Researcher: The target is a Nif11 domain-containing protein: MSIIFVPPLITLLLSRESEKGSPLTEEEVNSIRDDAIAIGLDSETALAMAESRGYRDIDPENCWAEWLAFKSDK

The starting nanobody, numbered sequentially along its chain, is: QVQLQESGGGLVQAGGSLRLSCAASGSDFYLLGAGWYRQAPGKQRELVAHSGLFGRITYADSVKGRFTISRDNAKNTVYLQMNSLKPEDTAVYYCNAHIHKIGGDAYEYWGQGTQVTVSS

Predicted starting complex, target first:
């Protein structure tokens, strides 16, 4: 069983930061993750959806750290 | 409007090298993932190399050790360095990217393709 966010968590965070107009705080990032819509899928189907997206989404168990890594990667 | 522009294809002798570039034009977007696919006549399009988020890179087995994908996020450009080219690498190479537009959503984009021909 794997979790897939719809929409992807990375895109949701980017949209919410754009709407805010300033960097998201850790509390905001975690709150957005906690409120995000997620679907449980068997592992094979989840892998197929991830491949169709063409990029790996943020790991919700490491949401803040991966968000920071994304924002610092230029 | 986001557009992908490919360059760097051409004719090269076996054993030679080529460097493909794919630049995403426009502003107000983030590059989430990008890669290269290729399609030879009579064959299905296949993944060659992909550069995703958080340092994730994937190569087709047939190109490992010979091809290197890299990206320059400041220029929104992805590169494919192709070394030790073989006639079997002859194909049209397509850039593919997943891009998040600020204020919008993430979309998939394809380049028009660039011909790579490796002569023996």
């Amino acid at each position: 069983m794997s979790i897939i966010f719809v929409p992807p968590l990375i895109t949701l965070l980017l949209s919410r930061e754009s709407e805010k107009g300033s960097p998201l705080t850790e509390e905001e990032v975690n709150s957005i993750r906690d409120d995000a819509i997620a679907i449980g899928l068997d592992s094979e189907t989840a892998l197929a959806m991830a491949e169709s997206r063409g990029y790996r989404d943020i790991d919700p168990e490491n949401c803040w750290a991966e968000w920071l890594a994304f924002k610092s990667d230029k | 409007q986001v557009q992908l522009q490919e360059s760097g294809g051409g004719l090269v002798q076996a054993g030679g090298s080529l460097r493909l570039s794919c630049a995403a034009s426009g502003s107000d977007f983030y590059l989430l993932g990008a890669g290269w696919y290729r399609q030879a006549p009579g064959k299905q399009r296949e993944l060659v190399a992909h550069s995703g988020l958080f340092g994730r890179i994937t190569y087709a087995d047939s190109v490992k050790g010979r091809f290197t994908i890299s990206r320059d996020n400041a220029k929104n450009t992805v590169y494919l360095q192709m070394n030790s080219l073989k006639p079997e690498d002859t194909a049209v190479y397509y850039c593919n990217a997943h891009i998040h537009k600020i204020g919008g959503d993430a979309y998939e984009y394809w380049g028009q393709g660039t011909q790579v021909t490796v002569s023996s």

Modeller: Nothing here has been made or tested; all structures and binding effects are computed.

Researcher: The first round mutates the binder's Leu32→Arg in CDR1, Phe54→Trp in CDR2 and Gly104→Ser in CDR3. The starting design, our baseline, has no reliable pose, so their contacts are unknown. Is predicted binding stronger or weaker?

Modeller: Weaker. The variant isn't reliably placed either, so contacts can't explain why.

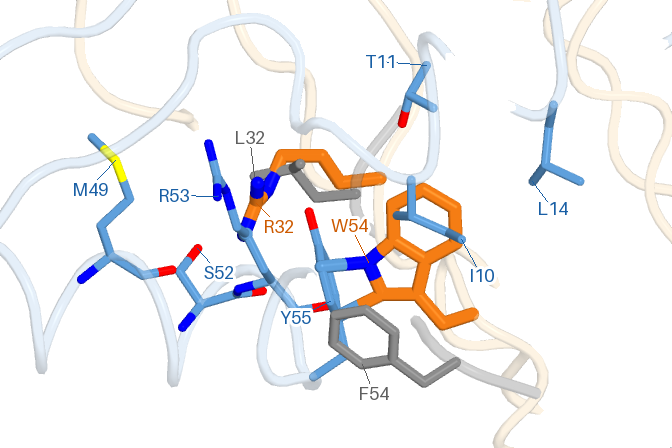
Phe54→Trp and Leu32→Arg near target Ile10, Leu14 and Tyr55, with the old binder overlaid on the new pose (old side chains gray, new orange, target blue). Dashes in these pictures mark polar contacts in a single prediction; the text counts only contacts that most of the models share.

Researcher: Next, Leu32→Tyr with Ala106→Arg in CDR3. Suppose I claim predicted binding stays about equal. True or false?

Modeller: False; it's worse. Both side chains grow, but docking remains uncertain.

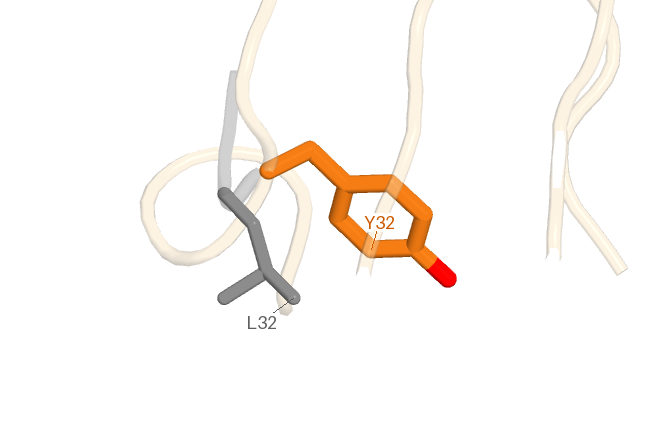
Leu32→Tyr, old binder overlaid on the new pose, with no target residue close enough to draw.

Researcher: What's the verdict on Leu32→Asn with Phe54→Leu and Arg56→His in CDR2?

Modeller: Unfavourable, with weaker predicted binding and still no dependable interface.

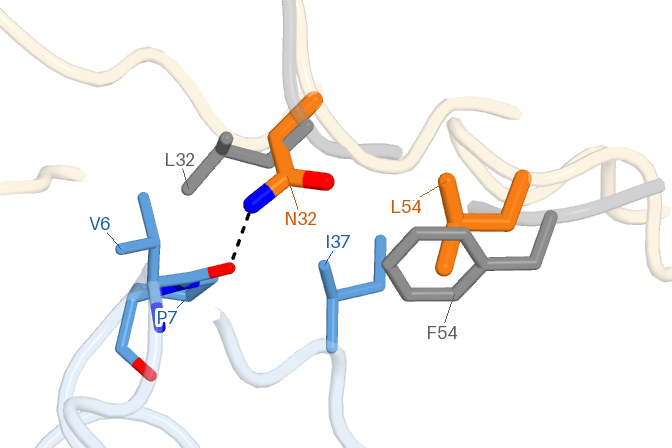
Phe54→Leu and Leu32→Asn near target Val6, Pro7 and Ile37, old binder overlaid on the new pose.

Researcher: Does Tyr30→His in CDR1 diminish predicted binding?

Modeller: Yes. The ring becomes smaller and more polar, but its partners are unknown.

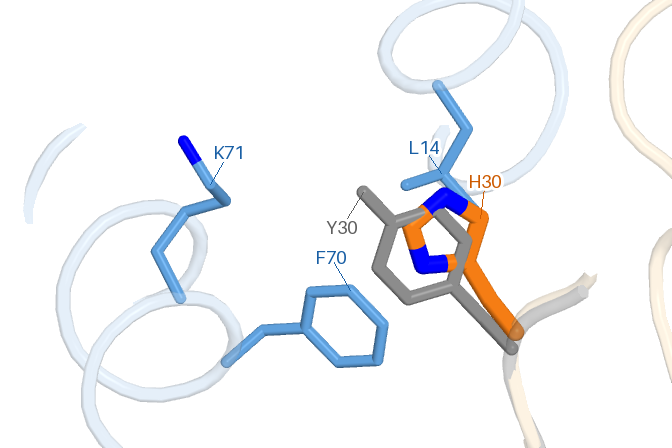
Tyr30→His with target Leu14, Phe70 and Lys71.

Researcher: Is His98→Ala, in CDR3, predicted to be stronger or weaker?

Modeller: Weaker. Without a trustworthy pose, I can't say what the lost ring does.

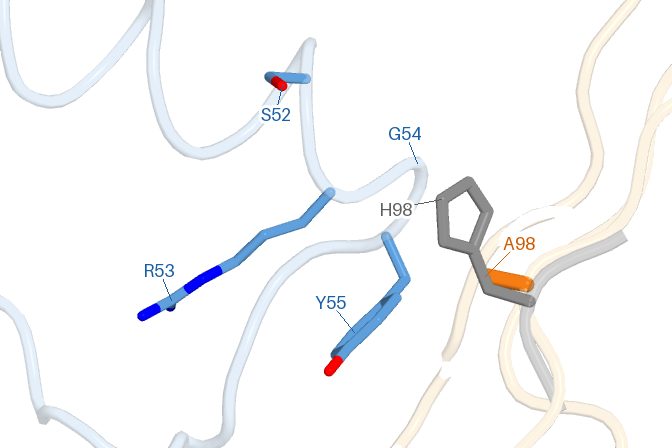
His98→Ala with target Ser52, Arg53, Gly54 and Tyr55.

Researcher: True or false: Leu53→Val, in CDR2, about matches the baseline?

Modeller: False; the shorter side chain is predicted to bind worse, and the placement stays unresolved.

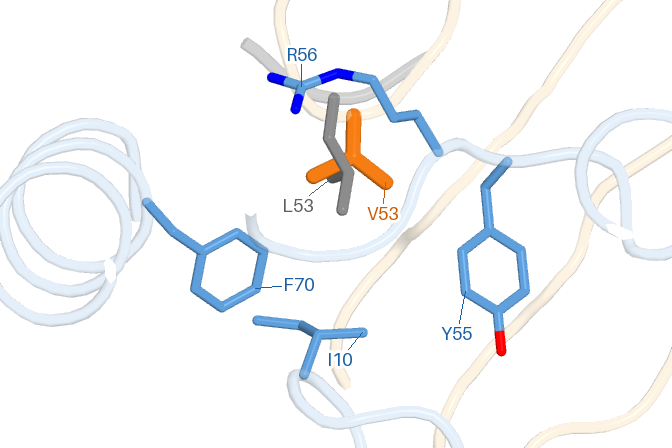
Leu53→Val with target Ile10, Tyr55, Arg56 and Phe70.

Researcher: And the verdict on Tyr30→Arg?

Modeller: Unfavourable in the prediction. Trading the ring for a positive charge yields no convincing pose.

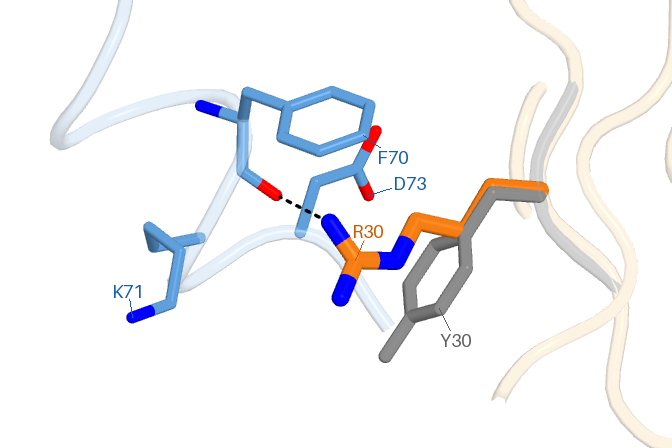
Tyr30→Arg near target Phe70, Lys71 and Asp73, old binder overlaid on the new pose.

Researcher: Now Leu53→Ile, Gly55→Leu and Ile57→Pro, all in CDR2 and without known contacts. Is predicted binding diminished?

Modeller: No, it's enhanced, and this becomes the baseline. A credible pose appears. Ile53 packs against target Ile10, Tyr55 and Phe70 and forms a backbone-to-backbone hydrogen bond with target Arg56. Leu55 lies along target Gly54, Tyr55 and Arg56, while Pro57 makes no lasting contact. Hydrophobic packing around a backbone pairing plausibly anchors the loop, though no single mutation can take credit.

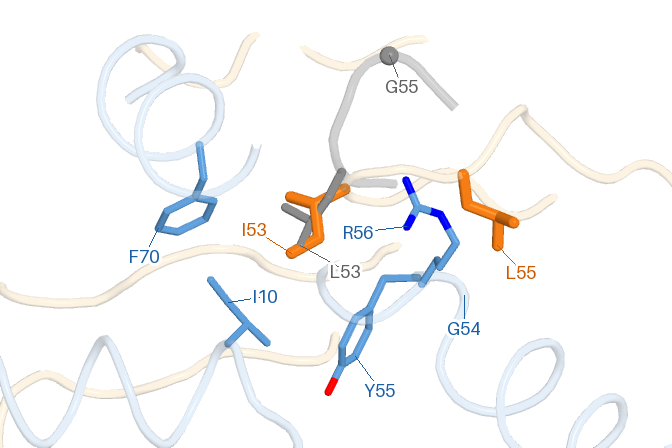
Leu53→Ile and Gly55→Leu with target Ile10, Gly54, Tyr55, Arg56 and Phe70.

Researcher: Next come Ser51→Gly in CDR2 and His100→Phe in CDR3. Ser51 grazes target Gly54, and His100 rests on target Leu14. Stronger or weaker?

Modeller: Predicted stronger, so both are kept. Gly51 still just grazes, but Phe100 covers target Thr11 and Leu14. Binder Ile102 gains packing on target Leu14 and Ser18, and binder His50 on target Glu51. A nonpolar ring probably suits that helix face, although the mutations aren't separated.

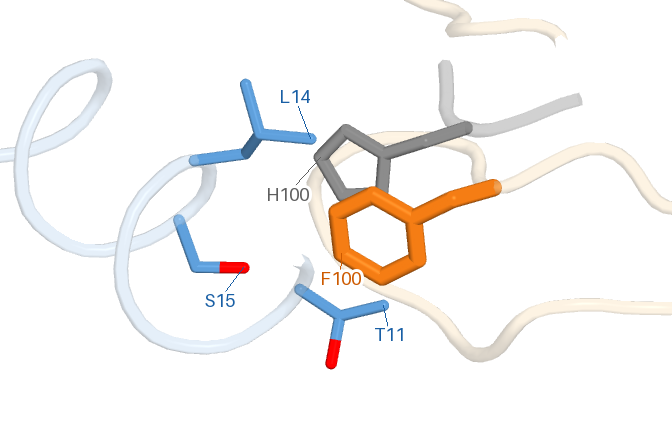
His100→Phe with target Thr11, Leu14 and Ser15.

Researcher: Take Leu55→Glu with Ala106→Pro. Leu55 contacts target Ala50, Gly54 and Tyr55, which Ala106 only brushes. I claim predicted binding is about equal.

Modeller: False; it's worse. Pro106 meets target Thr11 and Tyr55. Glu55 hydrogen-bonds to target Arg56's backbone but loses target Ala50 and Gly54, and binder His50 lets go of target Glu51. A carboxylate may be a poor substitute for leucine's nonpolar surface.

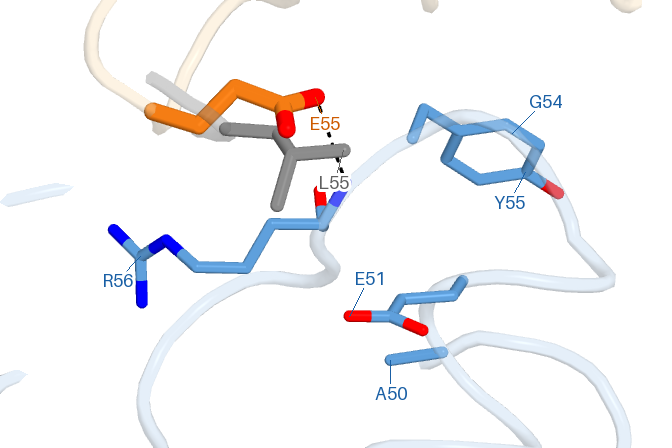
Leu55→Glu with target Ala50, Glu51, Gly54, Tyr55 and Arg56.

Researcher: What's the verdict on Ala106→Pro alone, from that same light touch on target Tyr55?

Modeller: Favourable: predicted binding improves, and it joins the baseline. Pro106 sits against target Thr11, though binder Tyr30 loses target Lys74 and binder Leu32 loses target Ile10. Proline may hold CDR3 in a useful shape. This also points to Glu55 as the previous round's liability.

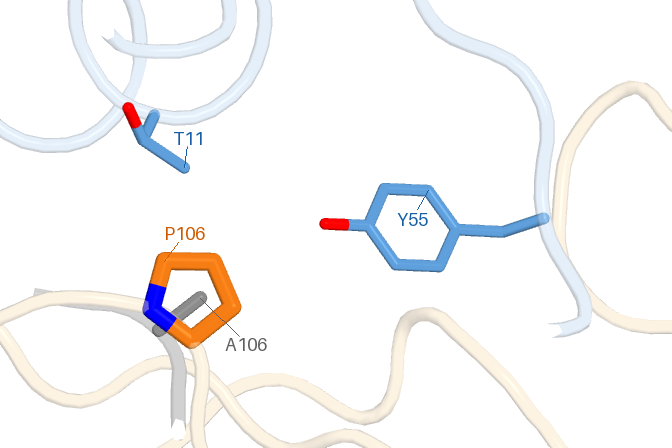
Ala106→Pro with target Thr11 and Tyr55.

Researcher: Now Ile53→Leu, Leu55→Gly and His98→Arg. Ile53 and Leu55 hold the target's loop around Tyr55; His98 packs on target Arg53 and Tyr55 and hydrogen-bonds to that arginine's backbone. Is predicted binding diminished?

Modeller: Yes, greatly. Leu53 keeps only target Phe70, and Gly55 scarcely reaches target Arg56. Binder residues 52, 53 and 54 lose backbone hydrogen bonds, and binder Arg71 loses its salt bridge with target Asp73. Arg98 adds a bond to target Ser52's backbone, but the loosened CDR2 probably outweighs it.

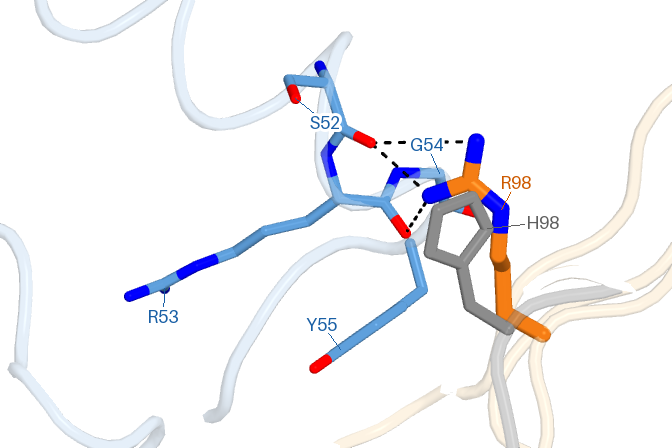
His98→Arg with target Ser52, Arg53, Gly54 and Tyr55.

Researcher: Then Tyr30→His, Gly51→Ser and His98→Thr. Tyr30 touches target Leu14, Gly51 skims target Gly54, and His98 holds target Arg53 and Tyr55. Stronger or weaker?

Modeller: Stronger in the prediction, and all three carry forward. His30 and Ser51 have the same partners as before, while Thr98 keeps only target Tyr55. Some CDR2 contacts disappear too, so the contacts don't explain the gain. Tyr30→His alone fared worse in the starting design; either the context has changed its effect or the other mutations compensate.

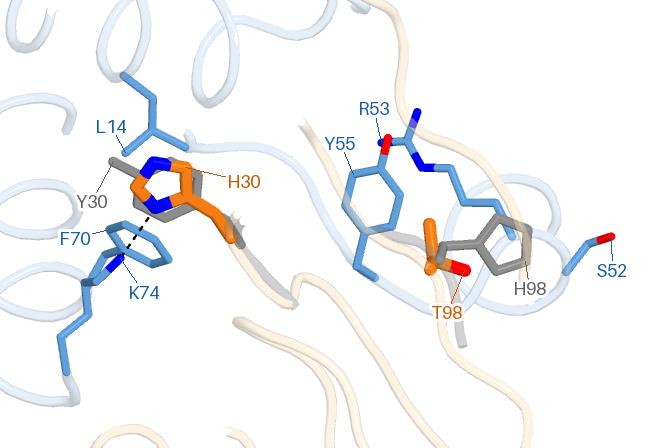
His98→Thr and Tyr30→His with target Leu14, Arg53, Tyr55 and Phe70.

Researcher: Pro106→Phe replaces the residue against target Thr11. True or false: predicted binding stays about level?

Modeller: False; it drops. Phe106 reaches target Pro8 as well as Thr11, but binder Ile102 loses target Ser15. Proline's backbone constraint may be worth more than extra surface.

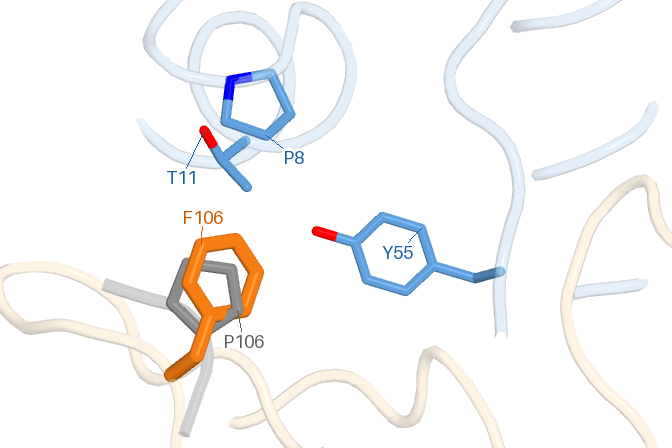
Pro106→Phe with target Pro8, Thr11 and Tyr55.

Researcher: Consider Phe54→Asp, Leu55→Met and Pro106→Lys. Phe54 packs against target Arg56, Ile58 and Glu66, and its backbone hydrogen-bonds to that arginine. Leu55 spans target Ala50 and Gly54 through Arg56; Pro106 touches target Thr11. The verdict?

Modeller: Strongly unfavourable: predicted binding falls and no reliable pose remains. Aspartate near target Glu66 could be repelled, and lysine lacks proline's rigidity, but I can't apportion blame.

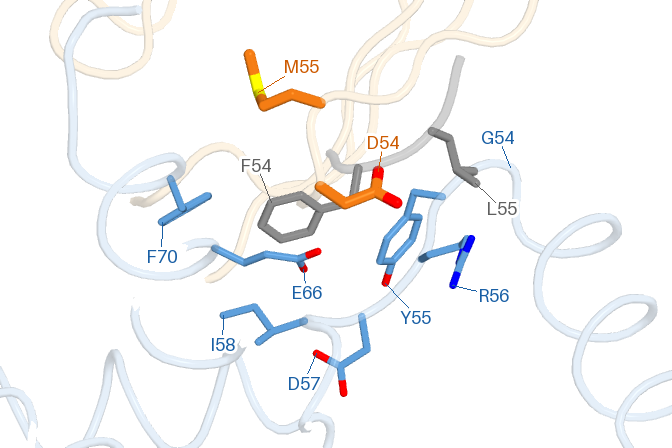
Phe54→Asp and Leu55→Met with target Tyr55, Arg56, Ile58 and Glu66.

Researcher: Next, Leu55→Val, Phe100→Leu and Ile102→Tyr. Leu55 has those same partners, Phe100 covers target Thr11 and Leu14, and Ile102 meets target Leu14, Ser15 and Ser18. Is predicted binding diminished?

Modeller: Yes, sharply. Val55 no longer reaches target Ala50 or Gly54. Leu100 keeps its partners, but Tyr102 retains only target Ser18, and binder Pro106 leaves target Thr11. Binder His30 picks up target Phe70. Shape seems to matter as well as hydrophobicity.

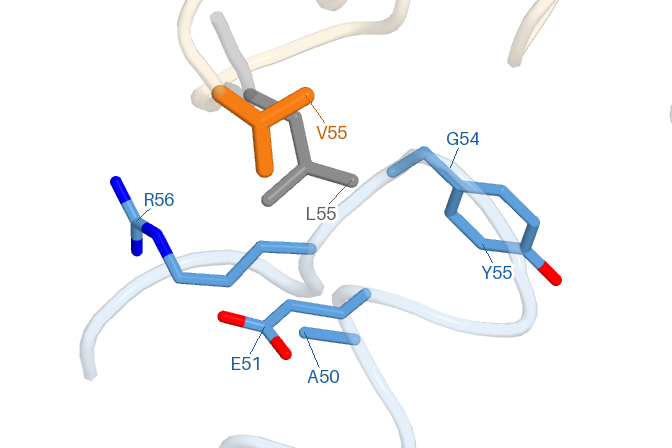
Leu55→Val with target Ala50, Gly54, Tyr55 and Arg56.

Researcher: His30→Asn, Leu32→Arg and Pro106→Leu alter residues touching target Leu14, Tyr55 and Thr11, respectively. Stronger or weaker?

Modeller: Predicted far weaker, and the pose becomes uncertain. Putting charge into a packed site or freeing the CDR3 backbone could each contribute.

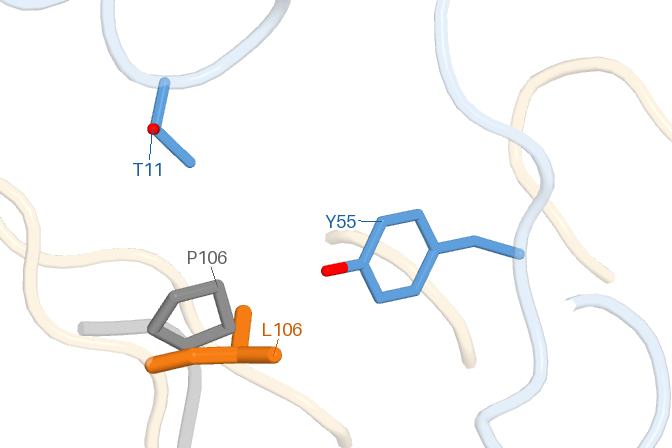
Pro106→Leu near target Thr11 and Tyr55, with the variant overlaid on the earlier pose.

Researcher: Now Leu32→Pro, Phe54→Tyr and Ile102→Val. Leu32 contacts target Tyr55; Phe54, target Arg56, Ile58 and Glu66; Ile102, target Leu14, Ser15 and Ser18. I claim about equal predicted binding.

Modeller: False; it's much worse, with no dependable placement. Proline might distort CDR1, the added hydroxyl might not fit, and valine has less reach, but none is isolated.

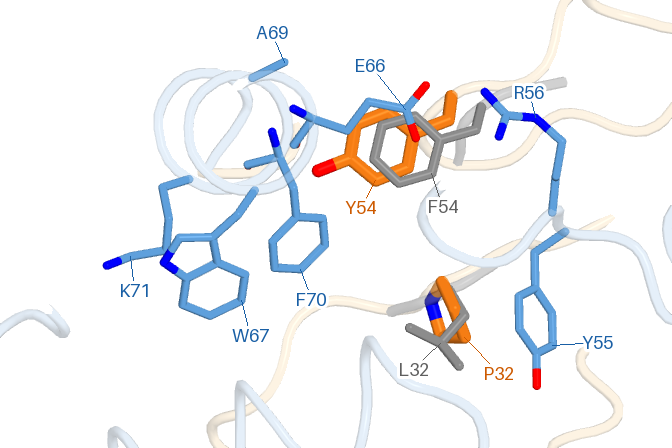
Phe54→Tyr and Leu32→Pro near target Tyr55, Arg56, Glu66 and Phe70, with the variant overlaid on the earlier pose.

Researcher: What's the verdict on Phe100→Ser, where the ring lies over target Thr11 and Leu14?

Modeller: Very unfavourable, with far weaker predicted binding. Ser100 hardly touches either residue. Binder Ile102 also loses target Ser15, and binder Pro106 loses target Thr11. This single mutation suggests the ring both covers the helix and supports its CDR3 neighbours.

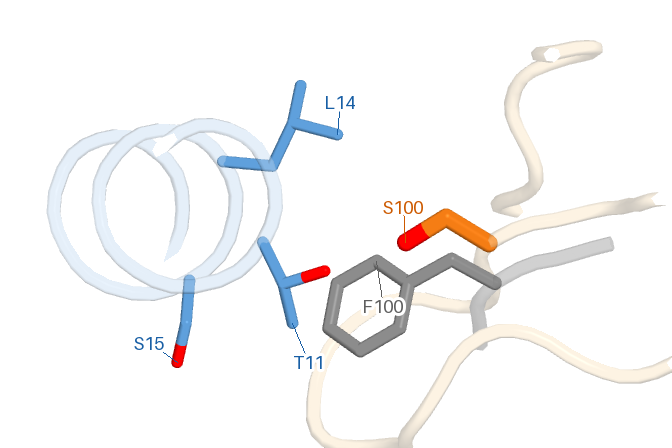
Phe100→Ser with target Thr11, Leu14 and Ser15.

Researcher: Which design comes out best overall?

Modeller: The baseline from round thirteen. It differs from the start by Tyr30→His, Leu53→Ile, Gly55→Leu, Ile57→Pro, His98→Thr, His100→Phe and Ala106→Pro. It is predicted to bind far better, through a confidently modelled interface: QVQLQESGGGLVQAGGSLRLSCAASGSDFHLLGAGWYRQAPGKQRELVAHSGIFLRPTYADSVKGRFTISRDNAKNTVYLQMNSLKPEDTAVYYCNATIFKIGGDPYEYWGQGTQVTVSS

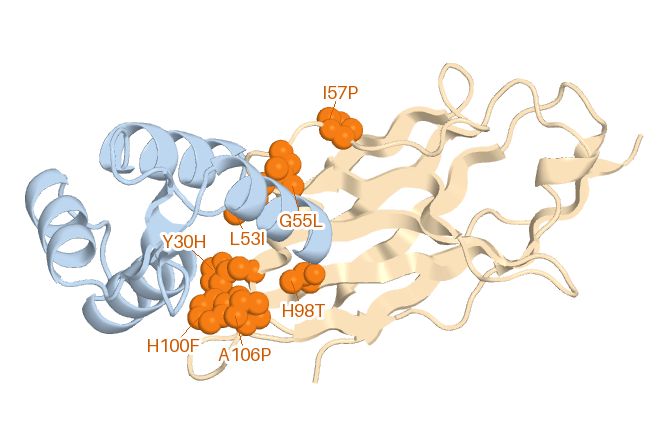
The final complex, target pale blue and binder pale orange, with side chains that differ from the start as orange spheres.

Researcher: What does this target want from a binder?

Modeller: The predictions favour well-fitted nonpolar side chains on two patches. At the target's Gly54–Ile58 loop and nearby Phe70, they favour branched Ile53, aromatic Phe54 and the reach of Leu55, with backbone hydrogen bonds to target Arg56. Binder Leu32 and Thr98 also pack against target Tyr55, and framework Asn73 hydrogen-bonds to target Asp73's backbone.

On the target helix from Thr11 to Ser18, they favour a large hydrophobic ring at binder position 100, aliphatic Ile102 and rigid Pro106, with His30 alongside. Positions 100 and 106 have the clearest single-mutation evidence; most other preferences rest on combined changes.

The predictions argue against charge or a shortened side chain at binder position 55, a small polar residue at 100, and replacing Pro106. An added contact or hydrogen bond doesn't by itself improve predicted binding.